# Editing a minibinder against a Thalassolituus thioesterase-like protein

The target is a fluoroacetyl-CoA-specific thioesterase-like domain-containing protein from Thalassolituus, possibly just one domain of it: MHIGQSYVFNYRVTESDTCALTATDQVKVLSTPQIVALMEHSARELLQPALVDGEALIVQTSILSVISPVSLGAELIIEASFQGVLHGLYETDISISDLAGVVARAQLVLSPGNTKDYYQAALKRQRGISAV

The starting design is an 85-residue minibinder: VKLVIEYVRLDDDGDVTPTDGEVDADSVEELEAFRASKIAEFRALARRMRRSPAYRFDKPANVRLANLVRVAVAVRDEIARLRAQ

Predicted complex (target, then binder):
């Protein structure tokens, strides 16, 4: 992969992507959890060609800035850009924009790992809690 | 007025990579008309992609949408800069 290589896709905000501003207010905006989901999806799609069989990507670090609220029905462009590999970790810069500019930015740092080993580590942690 | 804009392009290997482009205009009014045209193009293309399942994930179309956003924002910022002079 080359530094600056990117993955781009469009996304239209649906009602399930939103949260209400107040209990009585009918105004709904794109939720922060959905912003993170779109960004993680884009990073995984960008990096998929660099992975070997049995590898998956675990987000190790996420630095998110939510810059502007986004309404239901907004047309968004998500761009994930490869920034290189540092100490075996994949660095990506991600933006979400509309026609008025950037509405959210993140840096995601992803660790490649074996999916079976990752799951087994989670099970081992739970067994250690219960061993007494 | 020459405005250098960072775009993306689909290269010969099918990868999306950075590139530079220029917008050249003789007046703020010309920049405004250009920006309005790019916004209209974005909306038309996004609508067409939503209505055509084979087109929704098309790489060239998504690259075009990304570049339309980039140019609409850059031209808006240049208009604001010129008006503040």
């Amino acid at each position: 992969m080359h530094i600056g290589q990117s993955y781009v896709f469009n996304y239209r905000v649906t009602e399930s992507d939103t949260c209400a501003l107040t209990a009585t207010d009918q105004v709904k905006v794109l939720s922060t959890p959905q912003i993170v989901a779109l960004m993680e999806h884009s990073a995984r799609e960008l990096l998929q060609p660099a992975l070997v069989d049995g590898e998956a990507l675990i987000v190790q670090t996420s630095i998110l800035s939510v810059i502007s609220p986004v309404s239901l029905g907004a047309e968004l462009i998500i761009e994930a850009s490869f920034q290189g590999v540092l100490h075996g970790l994949y660095e990506t810069d991600i933006s979400i924009s509309d026609l008025a500019g950037v509405v959210a930015r993140a840096q995601l740092v992803l660790s490649p790992g074996n999916t079976k080993d990752y799951y087994q580590a989670a099970l081992k942690r739970q067994r250690g809690i219960s061993a007494v | 007025v020459k405005l250098v804009i960072e775009y993306v392009r689909l290269d010969d290997d099918g990868d999306v990579t950075p590139t530079d482009g220029e917008v050249d205009a003789d007046s703020v009014e010309e920049l405004e008309a250009f920006r309005a045209s790019k916004i209209a193009e974005f909306r038309a293309l996004a609508r067409r992609m939503r209505r055509s399942p084979a087109y929704r994930f098309d790489k060239p179309a998504n690259v075009r949408l990304a570049n339309l956003v980039r140019v609409a924002v850059a031209v808006r910022d240049e208009i604001a800069r010129l008006r503040a002079q």

The site covers a sheet on the target (Gly4 to Arg12, Glu75, Ile77, Glu79 and Ser97), the loop from Asp98 to Gly101, and the helical residues His41 and Glu45. The binder pairs its second strand with the target's backbone at Ser6 and sets two helices against the sheet and loop.

Structures and outcomes alike are computed predictions, with no assay behind them. Each design is made from, and compared with, the parent sequence, meaning the best so far. Its edits carry forward only if it becomes the new parent.

## 1. What is the predicted binding outcome of p.Leu68Met?

Binding is predicted to be essentially unchanged, so the parent sequence stays. Position 68 lies in the binder's second helix, where neither leucine nor methionine keeps steady contact with the target. Trading one hydrophobic side chain for another here appears to matter little.

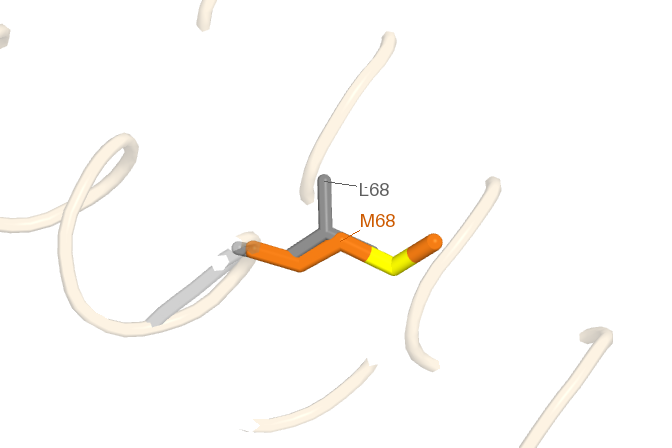
In close-ups the old side chain is gray, the new one orange and the target blue, though no target residue is near enough to appear with p.Leu68Met. Only one of the repeated predictions is pictured each time, with dashes for its possible hydrogen bonds; the text counts only contacts that most of the models share.

## 2. What do p.Arg56Glu and p.Arg70Lys do to the modelled strength of the complex?

They are predicted to strengthen it, and this design becomes the parent sequence. In the binder's loop, Arg56 only grazes target Asn10, whereas Glu56 hydrogen-bonds to target Tyr7 and His41 and rests against both, as well as Phe9. In the second helix, Lys70 preserves arginine's salt bridge to target Glu79.

Binder Tyr55 also settles against target Asn10, while binder Leu65 leaves target Ile77. A carboxylate suits the hydrogen-bond donors of tyrosine and histidine, but this comparison cannot separate the edits.

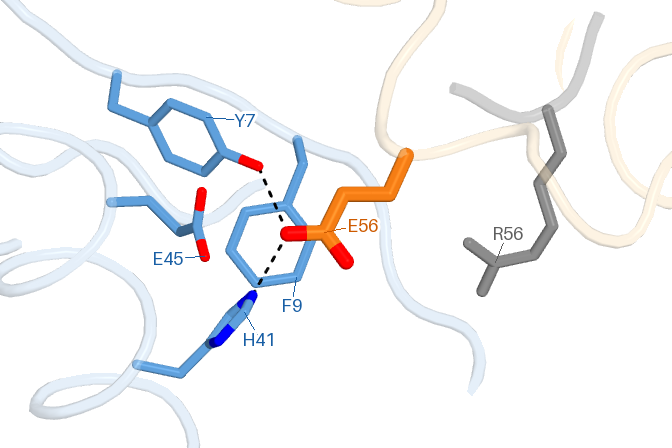
The p.Arg56Glu edit beside target Tyr7, Phe9, His41 and Glu45, with the old binder overlaid on the new pose.

## 3. Is the binder predicted to bind better with p.Val16Glu and p.Ala46Arg?

No, predicted binding is far worse. In the binder's second strand, Glu16 keeps valine's backbone pairing with target Ser6, adding packing against Ser6 and Tyr7 and a hydrogen bond to Val8's backbone. In the first helix, Arg46 leans on target Glu75, which alanine hardly reaches.

However, binder Glu56 loses its hold on target Tyr7 and Phe9. The glutamates may compete around Tyr7, though either edit could be responsible.

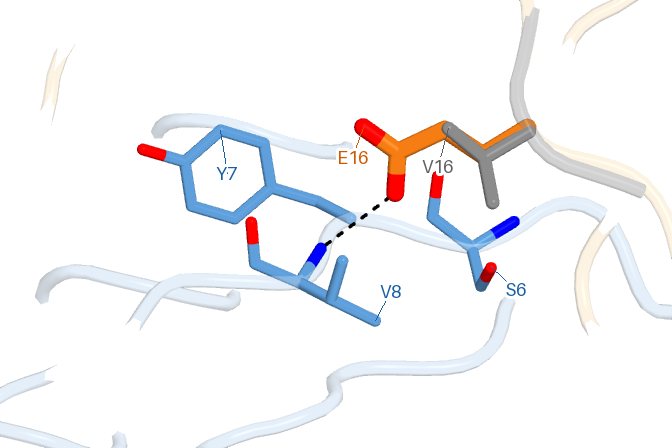
The p.Val16Glu edit with target Ser6, Tyr7 and Val8.

## 4. How does predicted binding fare with p.Phe57His?

It comes out about the same. In the binder's loop, Phe57 merely brushes target Tyr7, and His57 brushes Tyr7 and Glu45. Binder Leu65 regains target Ile77 with no evident benefit. Neither ring seems engaged enough to matter, and Phe57 stays.

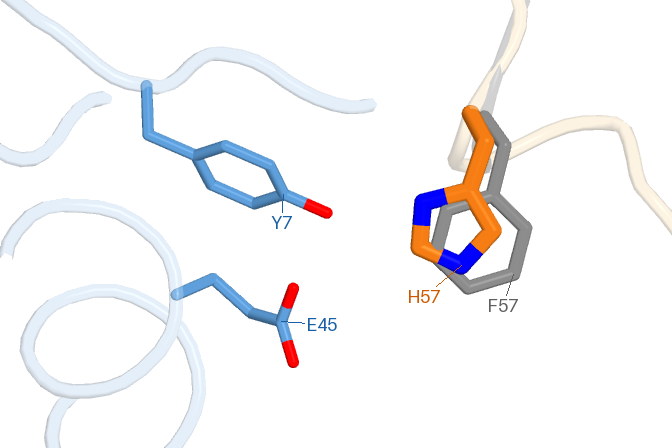
The p.Phe57His edit near target Tyr7 and Glu45.

## 5. What does p.Glu56Pro do to the computed strength of the complex?

It weakens the modelled complex. Proline cannot make glutamate's hydrogen bonds to target Tyr7 and His41, and only skims Phe9 and Asn10. Target Asn10 also loses packing from binder Tyr55 and a hydrogen bond from binder Asn62. This lone edit shows that Glu56 matters, though proline's rigid backbone may add to the cost.

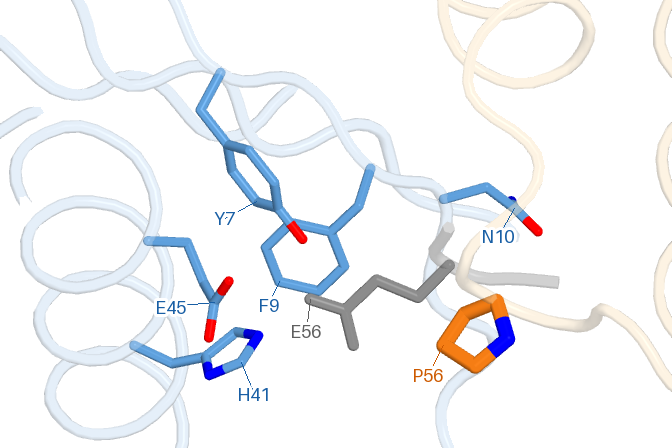
The p.Glu56Pro edit among target Tyr7, Phe9, Asn10, His41 and Glu45.

## 6. Does p.Glu56His give better predicted binding?

No, the prediction is worse. Binder His56 gives up glutamate's contacts with target Tyr7, Phe9 and His41 for a glancing touch on Asn10. Binder Tyr55 slips off Asn10 too, although Leu65 recovers target Ile77. Histidine can hydrogen-bond, so polarity alone seems insufficient: glutamate's charge and shape probably count.

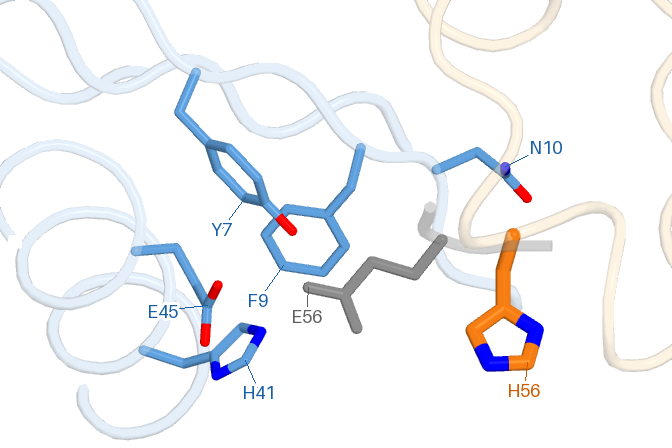
The p.Glu56His edit with target Tyr7, Phe9, Asn10, His41 and Glu45.

## 7. What binding outcome is expected from p.Asp15Tyr and p.Glu56Leu?

Impaired binding is expected. In the binder's second strand, Tyr15 still lies against target Gln5 but lacks aspartate's hydrogen bond to it. Leu56 exchanges glutamate's contacts for a backbone hydrogen bond to target Asn10, from which binder Tyr55 withdraws. Both edits remove a hydrogen-bonding carboxylate, so either could contribute.

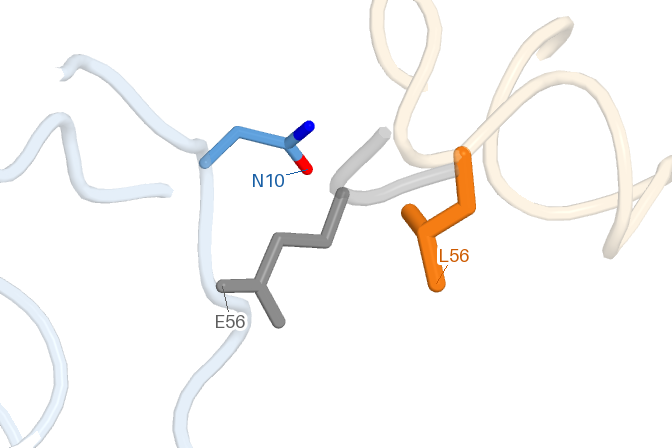
The p.Glu56Leu edit beside target Asn10, with the old binder superimposed on the new pose.

## 8. How does p.Phe42Leu affect the predicted strength of the complex?

It greatly weakens the modelled complex. From the binder's first helix, Phe42 spans target Glu75, Ile77 and Leu99, while leucine reaches only Leu99. Binder Asn62 loses a hydrogen bond to target Asn10, and a new one from binder Arg35 to target Leu99's backbone does not compensate. Leucine is hydrophobic too, so the ring's breadth is probably what this patch needs.

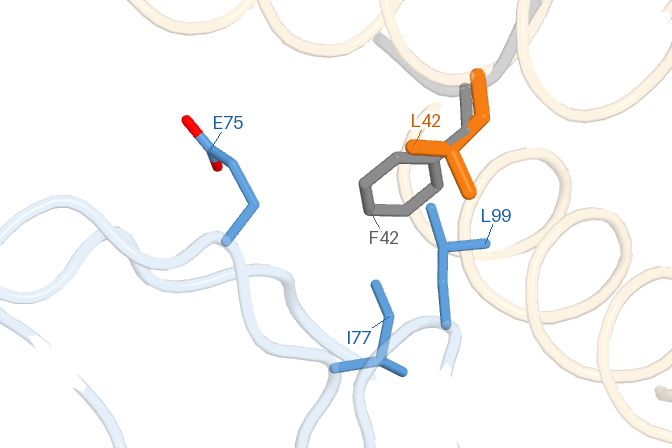
The p.Phe42Leu edit with target Glu75, Ile77 and Leu99.

## 9. Is the target predicted to be bound better with p.Phe57Gln?

No, the prediction is about the same. The binder's loop loses its faint contact between residue 57 and target Tyr7, and binder Leu65 again picks up target Ile77. Together with the histidine result, this suggests that position 57 needs no aromatic ring.

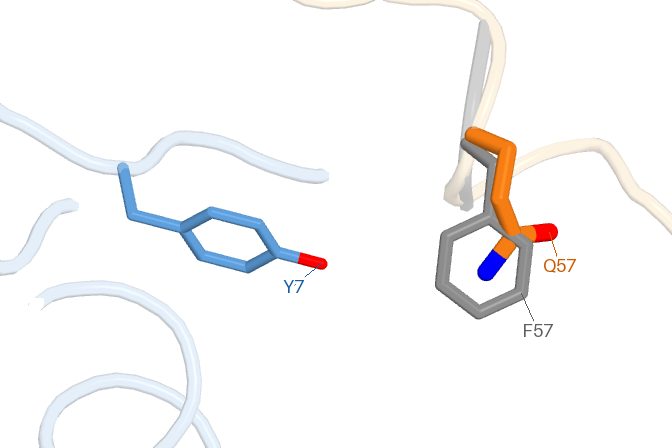
The p.Phe57Gln edit near target Tyr7.

## 10. What happens to predicted binding with p.Arg35Gln and p.Tyr55Leu?

Predicted binding is impaired. Arg35, in the binder's first helix, grazes target Leu99, and the loop's Tyr55 rests on target Asn10. Neither replacement holds a steady contact, and binder Glu56 parts from target Tyr7 and Phe9. Tyr55 may help position its neighbour, but the paired edits leave that unproven.

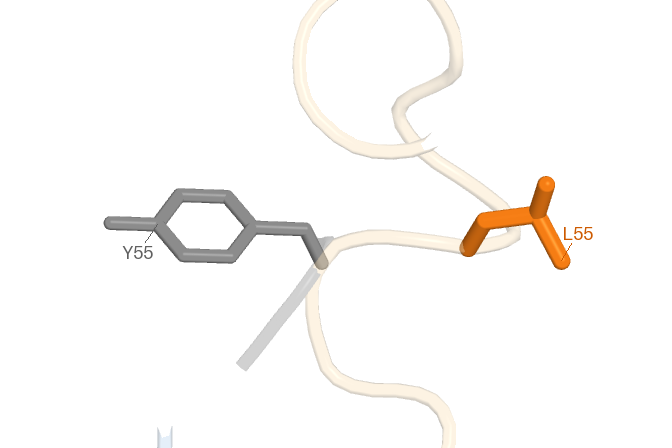
The p.Tyr55Leu edit, with the old binder overlaid on the new pose and no target residue close enough to draw.

## 11. What do p.Leu65Ile and p.Ala72Lys do to the complex's modelled strength?

They are predicted to weaken it severely. Both sit in the binder's second helix, where Leu65 lies against target Asn10 and Ala72 just reaches target Leu99. The edited binder cannot be placed reliably on the target, so there are no new contacts to explain the result.

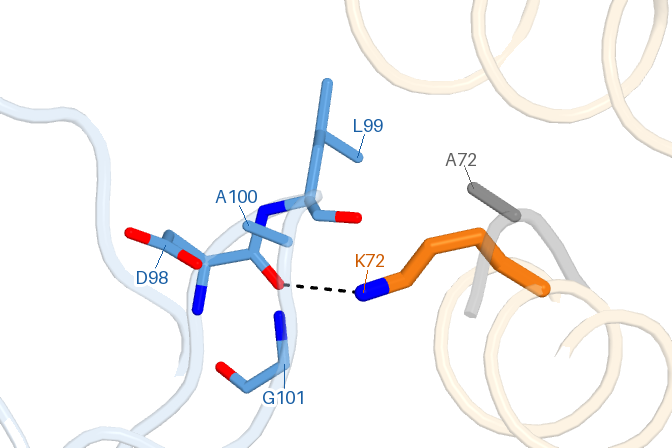
The p.Ala72Lys edit with target Asp98, Leu99, Ala100 and Gly101.

## 12. Do p.Glu56Asp and p.Asn62Asp give better predicted binding?

No, it comes out worse. Binder Asp56 retains the charge but has no steady target contact, perhaps because it is one carbon shorter. In the second helix, Asp62 keeps asparagine's contacts with target Phe9 and the Asn10 backbone, but loses Val8 and the hydrogen bond to Asn10's side chain. That fits the loss of an amide donor, though neither edit is tested alone.

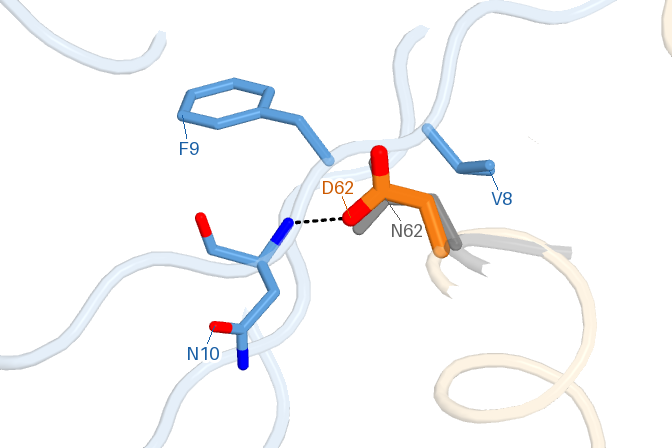
The p.Asn62Asp edit alongside target Val8, Phe9 and Asn10.

## 13. What is the computed binding outcome of p.Met49Ser?

Predicted binding improves, and this design becomes the parent sequence, adding Ser49 to Glu56 and Lys70. In the binder's first helix, Met49 scarcely meets target Asn10, whereas Ser49 hydrogen-bonds to it. A small hydroxyl plausibly suits that polar amide better than a long, greasy side chain does.

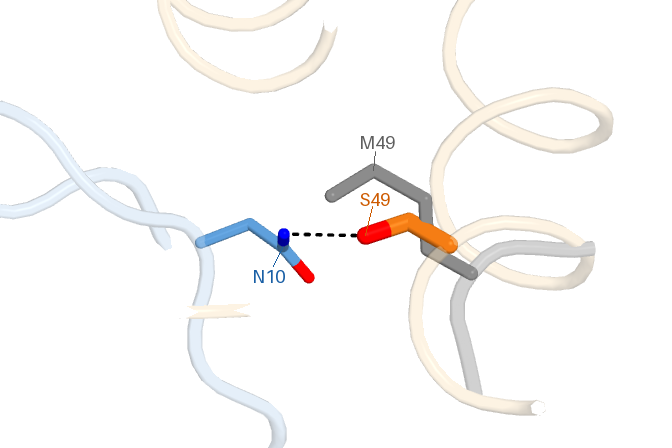
The p.Met49Ser edit beside target Asn10.

## 14. How do p.Asn62Met and p.Val63Phe change the complex's predicted strength?

They weaken the modelled complex sharply. In the binder's second helix, Met62 lies along target Val8, Phe9 and Asn10 but cannot reproduce asparagine's hydrogen bonds to Asn10. Phe63 loses valine's light touch on target Val8.

Binder Ser49 and Tyr55 also let go of target Asn10, and binder Pro18 of target Gly4. Disruption around Asn10 is a plausible cause, with each edit's share unknown.

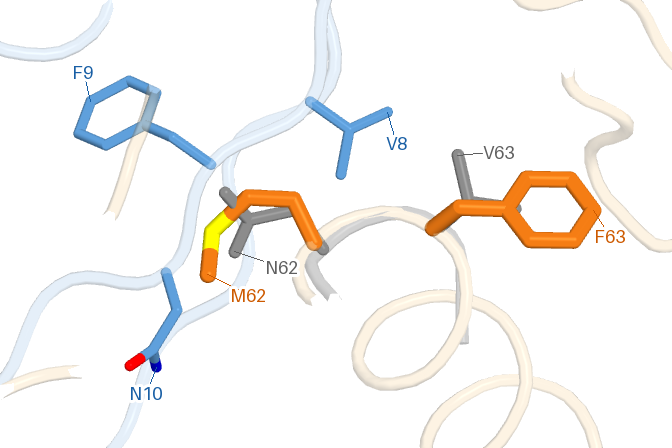
The p.Asn62Met and p.Val63Phe edits with target Val8, Phe9 and Asn10.

## 15. Is the binder expected to bind better with p.Arg50Lys and p.Tyr55Glu?

No, it is expected to bind far worse. Arg50, in the binder's first helix, hydrogen-bonds to target Asn10, forms a salt bridge with Glu75 and lies against Arg12 despite their like charges. Lys50 keeps none of this, and Glu55 loses tyrosine's contact with Asn10.

Binder Glu56 also loses its packing against the target. Arginine's flat, branched tip may offer something that charge alone cannot, but the loop edit could matter as much.

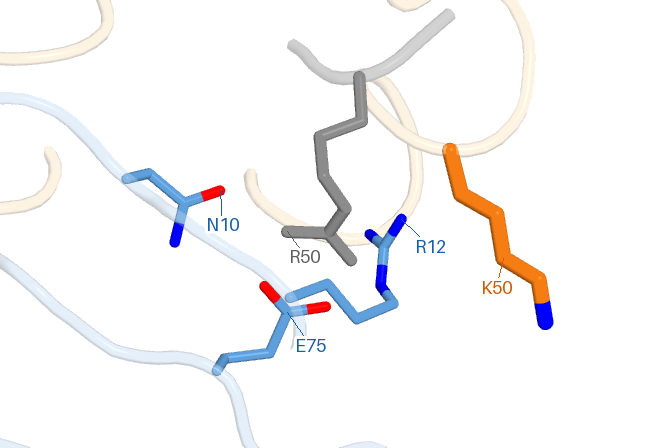
The p.Arg50Lys edit among target Asn10, Arg12 and Glu75.

## 16. How does predicted binding respond to p.Val16Gly and p.Glu56Val?

It is heavily impaired. Binder Gly16 keeps the backbone pairing with target Ser6, but Val56 makes none of glutamate's contacts. Binder Pro18 leaves target Gly4, and binder Ser49 and Tyr55 leave target Asn10. Glycine may loosen the strand, compounding the cost already seen for replacing Glu56.

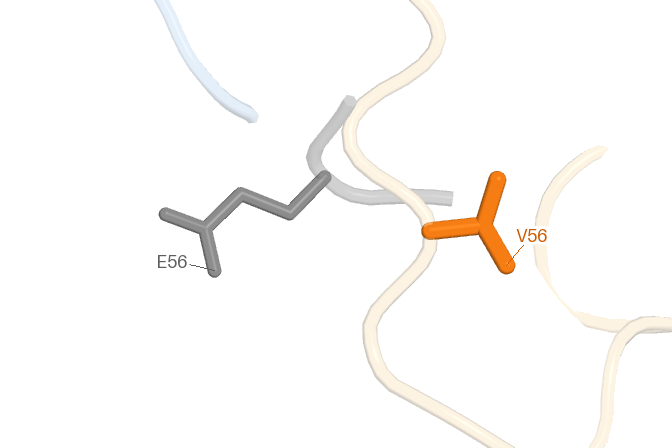
The p.Glu56Val edit, with the old binder superimposed on the new pose and no target residue within drawing range.

## 17. What do p.Leu65Gly and p.Val69Leu do to the computed strength of the complex?

They are predicted to weaken it greatly. In the binder's second helix, Gly65 gives up leucine's contact with target Asn10 and only grazes Ile77. Leu69 keeps valine's contacts with target Ile77 and Asp98 and adds Ser97.

Binder Tyr55 shifts from target Asn10 to Leu38 and His41, while binder Ser49 loses its hydrogen bond and Glu56 loses target Phe9. Glycine may destabilise the helix, or the larger Leu69 may displace it.

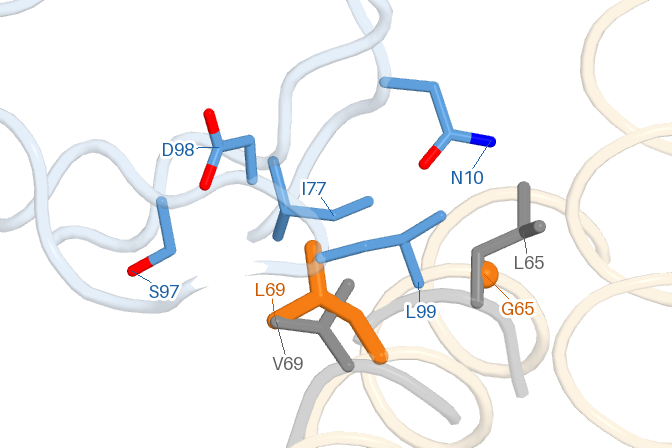
The p.Val69Leu and p.Leu65Gly edits with target Asn10, Ile77, Ser97, Asp98 and Leu99.

## What this target wants from a binder

The best design carries p.Met49Ser, p.Arg56Glu and p.Arg70Lys, has a confidently modelled interface, and is predicted to bind far better than the start: VKLVIEYVRLDDDGDVTPTDGEVDADSVEELEAFRASKIAEFRALARRSRRSPAYEFDKPANVRLANLVKVAVAVRDEIARLRAQ

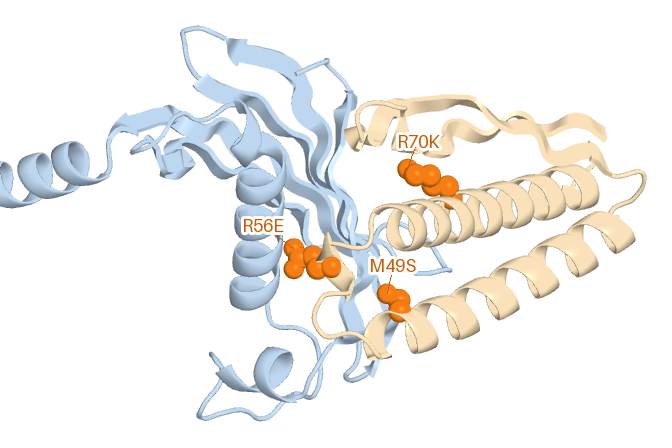
The whole final complex, with the target pale blue, the binder pale orange and side chains that differ from the start as orange spheres.

The predictions favor glutamate at binder position 56 to reach target Tyr7 and His41, a broad aromatic ring at 42 to cover target Glu75, Ile77 and Leu99, and a small hydrogen-bonding serine at 49 facing target Asn10. Single edits support each choice.

Less directly, paired edits favor keeping binder Arg50, Tyr55, Asn62 and Leu65 around target Asn10, and Val16 in the strand that pairs with target Ser6. Either arginine or lysine at binder position 70 bridges to target Glu79, while positions 57 and 68 tolerate the substitutions tried.

The predictions argue against shrinking Phe42, replacing Glu56 or stripping hydrogen bonds from target Asn10. They also suggest caution with glycine in the binder's contacting strand or helix, and with new contacts that come at the expense of established ones.